The target is a response regulator receiver domain-containing protein from Thermoflavifilum.

Target sequence: MAQYPLKKIFLIDDDPIHQQIAVLMLQKAEVVKEVISFHEAQAALDYIRAHETEPEALPEVILLDLNMPVMDGWAFLDAFEQIRDGLLASVRIFIYTSSINYHDRLRAHQYPSVTGYLVKPLSREDIQRIADISHS

Starting binder sequence: NVKLSKDAQKKTQDILEQIFDGEVKGDTVLEYTYLRKEASFVKKILDYFAFKFGAKVEVEVVDDGDDAIITVKPAQ

All structures and binding effects described here were computed, not measured, and remain predictions however plausible they seem.

## Variant 1: V62K

The starting design served as the first reference, the best design so far against which a variant was compared. V62K replaced Val62, on the binder's second strand, which had no steady contact with the target. Computed binding was essentially unchanged, and the swap was not kept. Lys62 also stayed clear of the target, so its charge probably found no partner there.

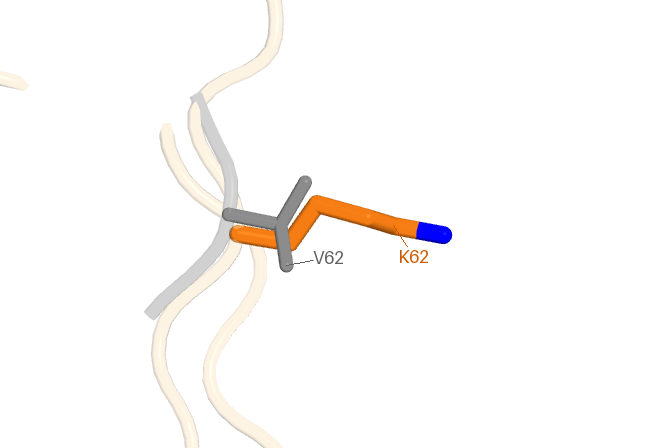
V62K, with no target residue close enough to draw; close-ups show old side chains in gray, new ones in orange and target residues in blue. The close-ups each come from a single predicted structure, whose polar contacts are dashed; the text goes by what most predictions agree on, which may be fewer bonds.

## Variant 2: L16K, E17R, F20Y, F53I

On the binder's first helix, Leu16 lay against target Leu24, Glu17 formed a salt bridge with target Lys28, and Phe20 touched target Ser123 and Arg124. Phe53, on the second helix, rested on target Pro121. Together, the swaps were predicted to destabilize the complex severely, and no reliable binding arrangement emerged. Placing positive charges beside a leucine and a lysine may have contributed, though no swap could be blamed individually.

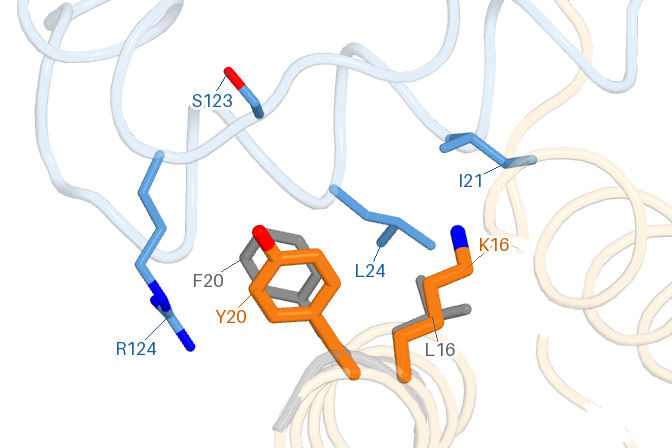
F20Y and L16K, laid onto the reference pose, with target Ile21, Leu24, Ser123 and Arg124.

## Variant 3: L4N, F20P, K44Y, I45T

Binder Leu4, in the opening loop, touched target Gln20, while Phe20 met target Ser123 and Arg124. On the second helix, Lys44 contacted target Ile17, and Ile45 contacted target Gln20 and Ile21. Computed binding went down sharply, leaving the binder's placement uncertain. Proline can disrupt a helix, and asparagine and threonine offer less nonpolar surface than the residues they replaced, so several causes were plausible.

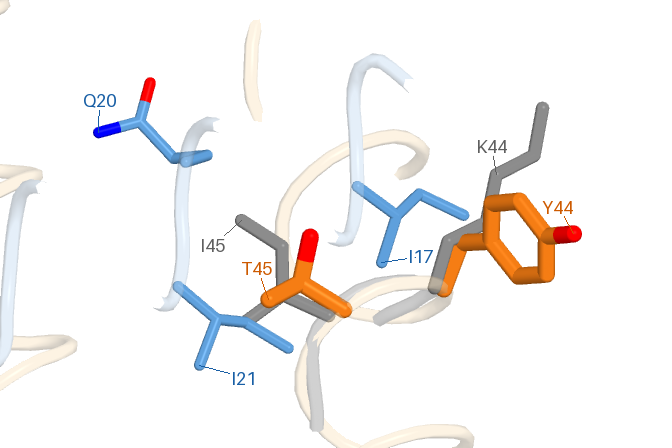
I45T and K44Y, laid onto the reference pose, with target Ile17, Gln20 and Ile21.

## Variant 4: F41L

Phe41, on the binder's second helix, spread its ring across target Pro16, Ile17 and Gln20. This single swap was predicted to destabilize the complex greatly, and the variant could not be positioned with confidence. Leucine is also hydrophobic, which suggested that the site needed the ring's breadth and shape as well.

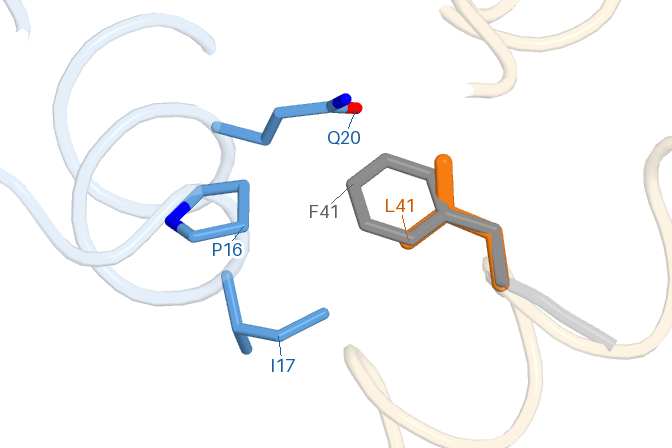
F41L with target Pro16, Ile17 and Gln20.

## Variant 5: Q9H, L16Y, K44L, Y48S

Binder Gln9 and Leu16 both touched target Leu24, and binder Lys44 touched target Ile17. Binder Tyr48 covered target Ile17, His18 and Ile21 and hydrogen-bonded to His18. Computed binding went down steeply, with no dependable model of the complex. Y48S was a likely contributor, since serine keeps a hydroxyl but has neither tyrosine's reach nor its packing surface. The other swaps could also have mattered.

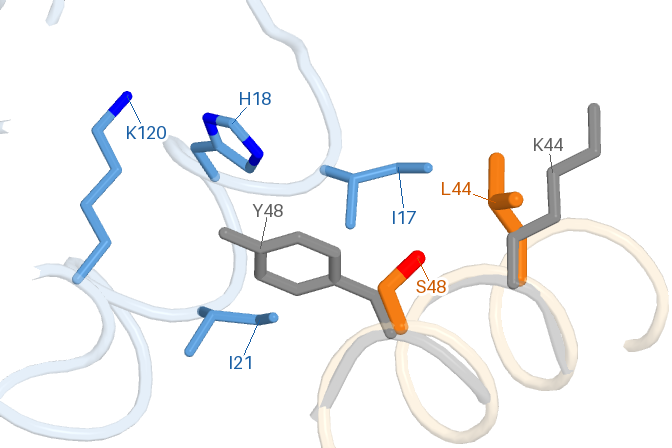
Y48S and K44L, laid onto the reference pose, with target Ile17, His18, Ile21 and Lys120.

## Variant 6: K3P, V24I

Lys3 and Val24 sat in binder loops, neither in steady contact with the target. Computed binding went up, and this variant became the reference. Pro3 and Ile24 made no steady target contacts either, so the interface did not explain the gain. Proline might have stiffened the loop next to binder Leu4, but neither swap was tested alone.

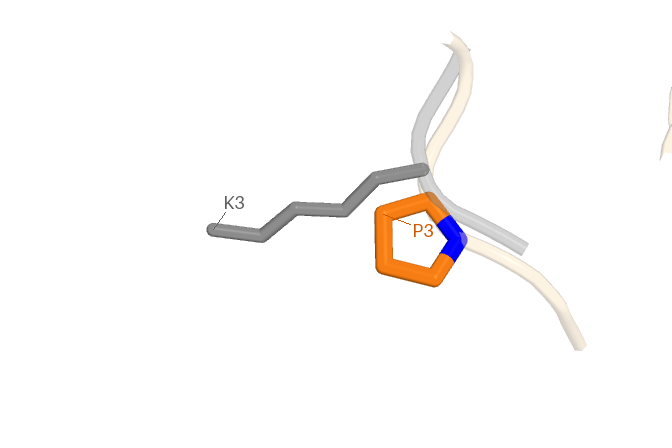
K3P, with no target residue close enough to draw.

## Variant 7: F53K

The ring of Phe53, on the binder's second helix, lay against target Pro121. Replacing it with lysine was predicted to destabilize the complex strongly, and no trustworthy pose was found. Aromatic rings pack well against proline, and this particular reference may have depended on that contact. Without a pose, the explanation remained tentative.

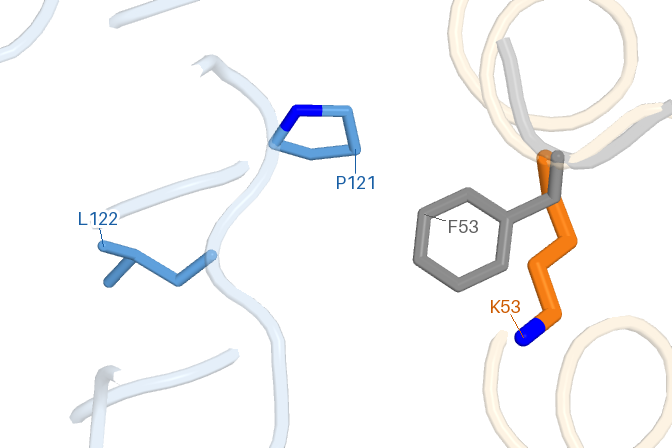
F53K, laid onto the reference pose, with target Pro121 and Leu122.

## Variant 8: L4K, F41H

Binder Leu4 and Phe41 both contacted target Gln20, with Phe41 also covering target Pro16 and Ile17. A large drop in computed binding followed, and the binder's position was unresolved. Histidine retains a ring, but a smaller and more polar one, which probably suited this patch poorly. The charge introduced at binder position 4 may have added to the loss.

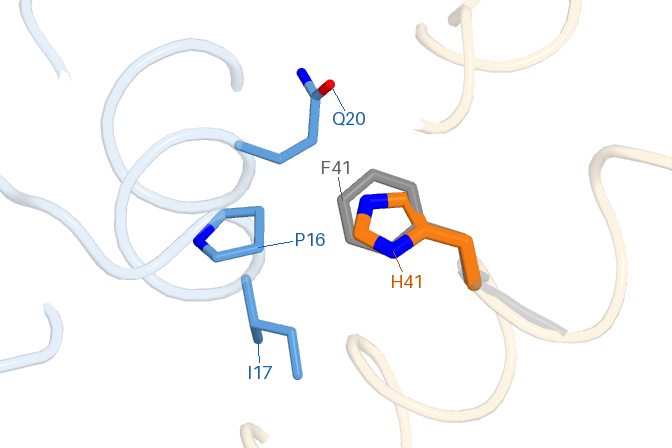
F41H, laid onto the reference pose, with target Pro16, Ile17 and Gln20.

## Variant 9: Q13E, K44Q

Gln13, on the binder's first helix, hydrogen-bonded to the backbone of target Leu24 and lay against target Leu24 and Lys28. Binder Lys44 touched target Ile17. The pair was predicted to destabilize the complex substantially.

Gln44 still reached target Ile17. Glu13 still touched target Leu24, but lost the hydrogen bond and the contact with Lys28. Glutamine's amide can donate a hydrogen bond to a backbone carbonyl, whereas charged glutamate cannot, making Q13E the likelier cause.

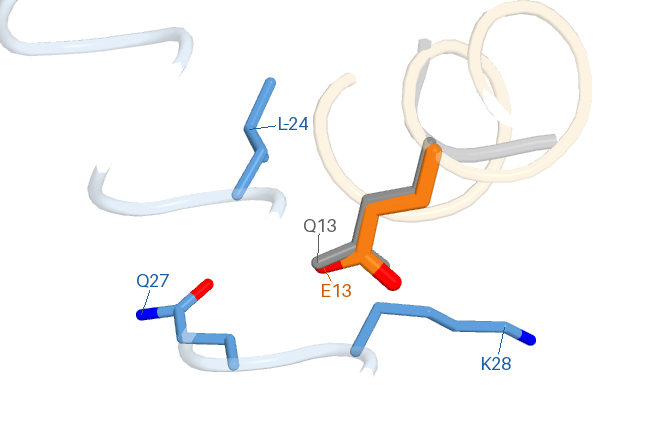
Q13E with target Leu24, Gln27 and Lys28.

## Variant 10: F41L

F41L was tried again, now in the reference carrying Pro3 and Ile24, where binder Phe41 still spanned target Pro16, Ile17 and Gln20. Computed binding went down by a wide margin.

Leu41 only grazed target Ile17. Binder Asn1 also lost contact with target Pro16, and binder Leu4 with target Gln20. The ring therefore appeared both to cover the target and to help hold the binder's opening loop against it.

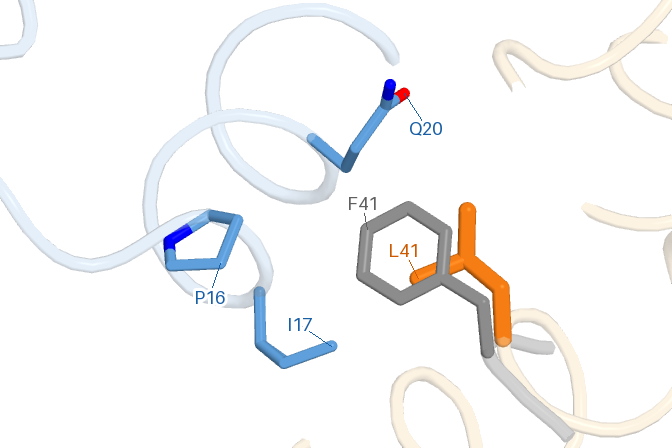
F41L beside target Pro16, Ile17 and Gln20.

## Variant 11: L16F

Leu16, on the binder's first helix, nestled against target Leu24. Phenylalanine there left computed binding about level, and the reference stood. Phe16 reached target Met25 as well as Leu24, but the salt bridge between binder Glu17 and target Lys28 disappeared. The added packing and the lost charge pair may have offset each other.

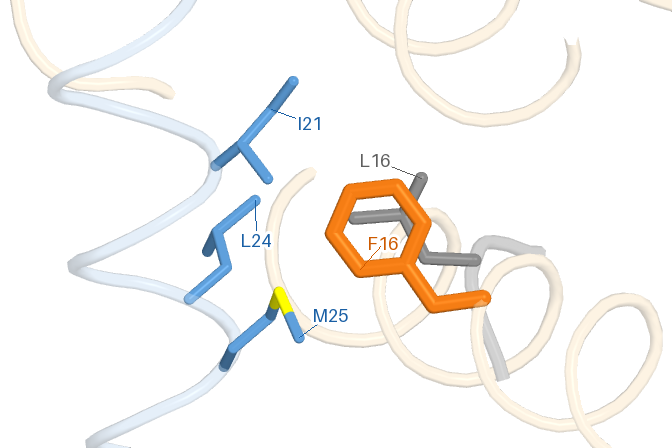
L16F with target Ile21, Leu24 and Met25.

## Variant 12: F20L

Phe20, farther along the same binder helix, leaned on target Ser123 and Arg124. The swap to leucine was predicted to stabilize the complex greatly, and the variant became the reference.

Leu20 touched target Met25 and Arg124. Binder Glu17 now lay against target Lys28 but moved its salt bridge from that residue to target Arg124. The smaller, branched side chain probably fitted this spot better than a rigid ring, letting the helix settle against the target.

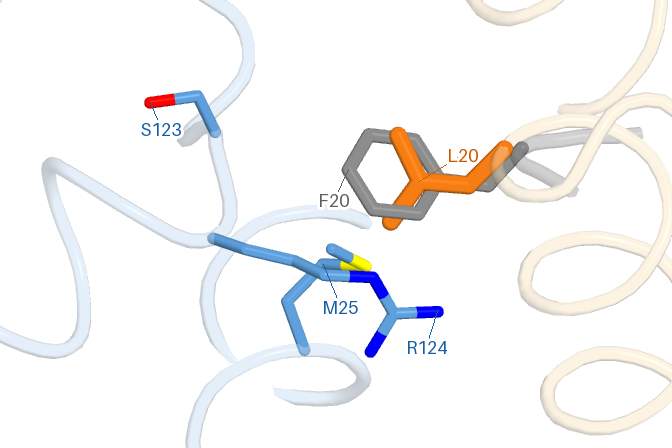
F20L with target Met25, Ser123 and Arg124.

## Variant 13: E17R, Y48G

Binder Glu17 touched target Lys28 and paired with target Arg124. Binder Tyr48 covered target Ile17, His18 and Ile21, with a hydrogen bond to His18. Computed binding went down heavily, and no convincing pose remained. Either swap could have been responsible: arginine brought positive charge toward positive target residues, while glycine removed an entire side chain and tends to weaken helices.

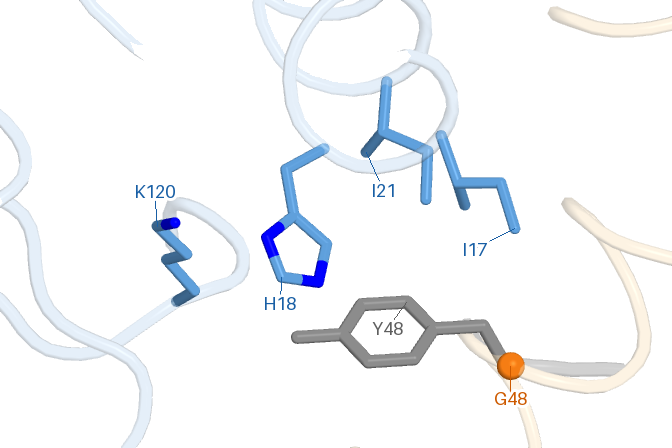
Y48G, laid onto the reference pose, with target Ile17, His18, Ile21 and Lys120.

## Variant 14: N1S, K11H, F53K, E58K

Binder Asn1 touched target Pro16, and binder Phe53 touched target Pro121. Lys11, on the first helix, and Glu58, on the second strand, had no steady target contacts. The combination was predicted to stabilize the complex, and all four swaps entered the reference.

Ser1 and Lys53 kept the proline contacts, while His11 and Lys58 stayed off the interface. Binder Glu17 lost its bridge to target Arg124 and paired with Lys28 again. These contacts did not account for the gain. F53K had been very costly in variant 7, so its effect apparently depended on the surrounding sequence, which now included Leu20 and the three accompanying swaps.

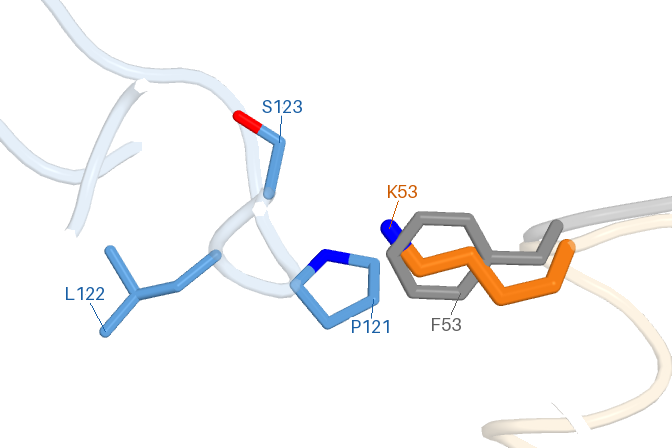
F53K with target Pro121, Leu122 and Ser123.

## Variant 15: L4Q, Q13R, L16M, D21E

Binder Leu4 touched target Gln20, and binder Leu16 touched target Leu24. Binder Gln13 met target Leu24 and Lys28, hydrogen-bonding to the Leu24 backbone, while binder Asp21 formed a salt bridge with target Arg124. Computed binding went down a long way.

Arg13 kept its packing but hydrogen-bonded to target Gln27 instead, Met16 added target Met25, and Glu21 preserved the salt bridge. Gln4 lost steady contact. Binder Ser1 and Leu20 also let go of target Pro16 and Arg124, respectively, and binder Lys52 lost its hydrogen bond to the backbone of target Ser98. Such scattered losses suggested a shifted fit that the new contacts could not offset.

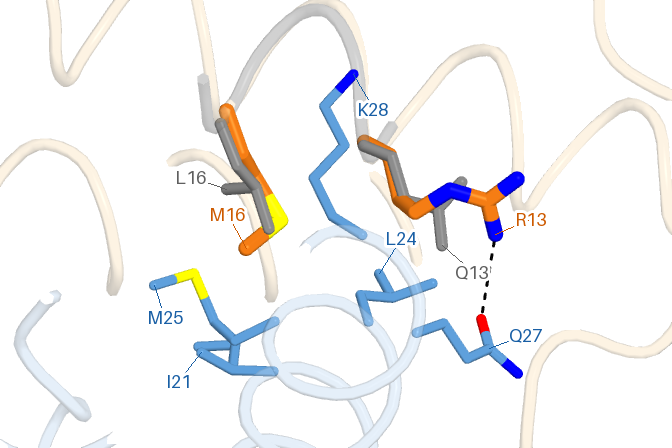
Q13R and L16M with target Ile21, Leu24, Met25, Gln27 and Lys28.

## Variant 16: E17K, F41I, F49I, K52S

Binder Glu17 paired with target Lys28, and binder Phe41 covered target Pro16, Ile17 and Gln20. On the second helix, Phe49 spanned target Ile21, Met25 and Pro121, while Lys52 touched target Pro121 and hydrogen-bonded to the Ser98 backbone. These swaps were predicted to destabilize the complex severely.

Lys17 had no steady target contact, Ile41 retained only target Ile17, Ile49 lost target Met25, and Ser52 kept only target Pro121. Binder Ser1, Leu4 and Leu20 lost contacts too. Shorter side chains and a reversed charge probably weakened several parts of the interface at once.

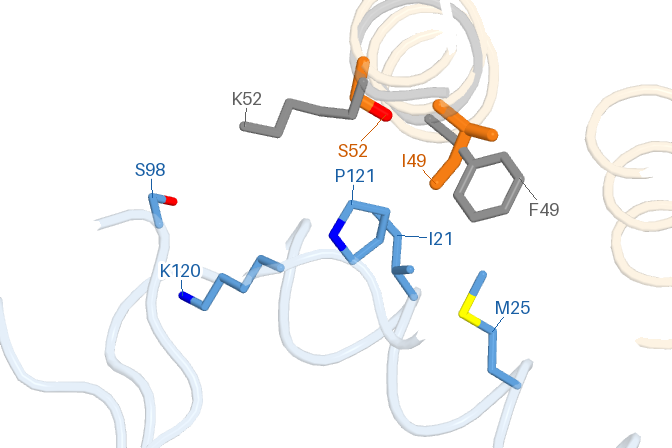
F49I and K52S with target Ile21, Met25, Ser98, Lys120 and Pro121.

## Variant 17: V2L, F41I, I45F, K52N

Binder Val2 only brushed target Gln20, whereas binder Phe41 covered target Pro16, Ile17 and Gln20. Binder Ile45 lay against target Gln20 and Ile21, and binder Lys52 reached target Pro121 and the Ser98 backbone. Computed binding went down drastically, without a credible pose. Adding a ring at position 45 did not make up for the accompanying changes and may have caused crowding, although losing Phe41 could have been enough.

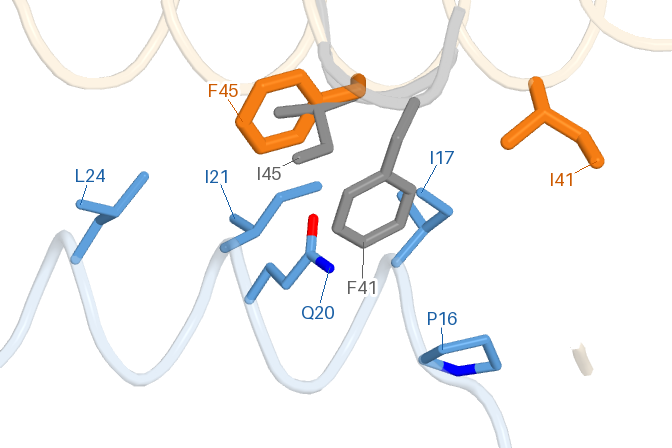
I45F and F41I with target Pro16, Ile17, Gln20, Ile21 and Leu24.

## The resulting design

Variant 14 was the best overall, carrying N1S, K3P, K11H, F20L, V24I, F53K and E58K. Its computed binding was far above that of the starting design, and its interface was predicted with confidence.

Final binder sequence: SVPLSKDAQKHTQDILEQILDGEIKGDTVLEYTYLRKEASFVKKILDYFAFKKGAKVKVEVVDDGDDAIITVKPAQ

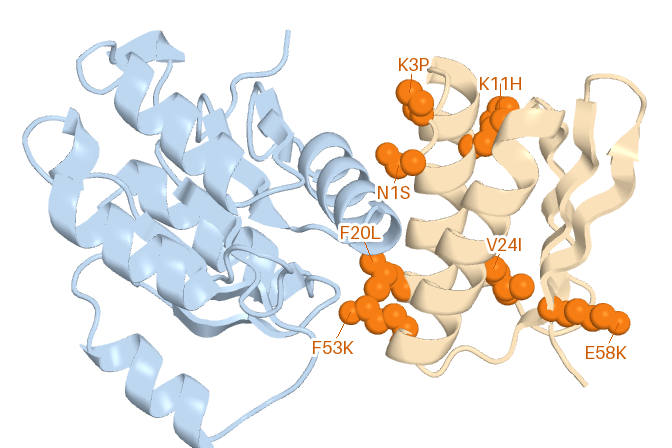
The final complex, with the target in pale blue, the binder in pale orange and side chains that differ from the start as orange spheres.

## What the predictions favored

The predictions favored two binder helices covering the target's largely hydrophobic surface around Pro16, Ile17, Ile21, Leu24, Met25 and Pro121. The clearest single-swap lessons were a broad phenylalanine ring at binder position 41 and a more compact leucine at position 20. Binder position 16 accepted either leucine or phenylalanine, and position 53 accepted lysine only in a suitable background.

Evidence from combined swaps was less direct. It favored keeping the binder's Leu4, Ile45 and Phe49 for nonpolar packing, Tyr48 for packing and its hydrogen bond to target His18, and Gln13 and Lys52 for hydrogen bonds to the target backbone. Acidic residues at binder positions 17 and 21 complemented target Lys28 and Arg124.

The changes to avoid, according to the predictions, were shrinking the aromatic side chains at binder positions 41, 48 and 49, placing positive charge at 17, and giving up the backbone hydrogen bonds for contacts elsewhere.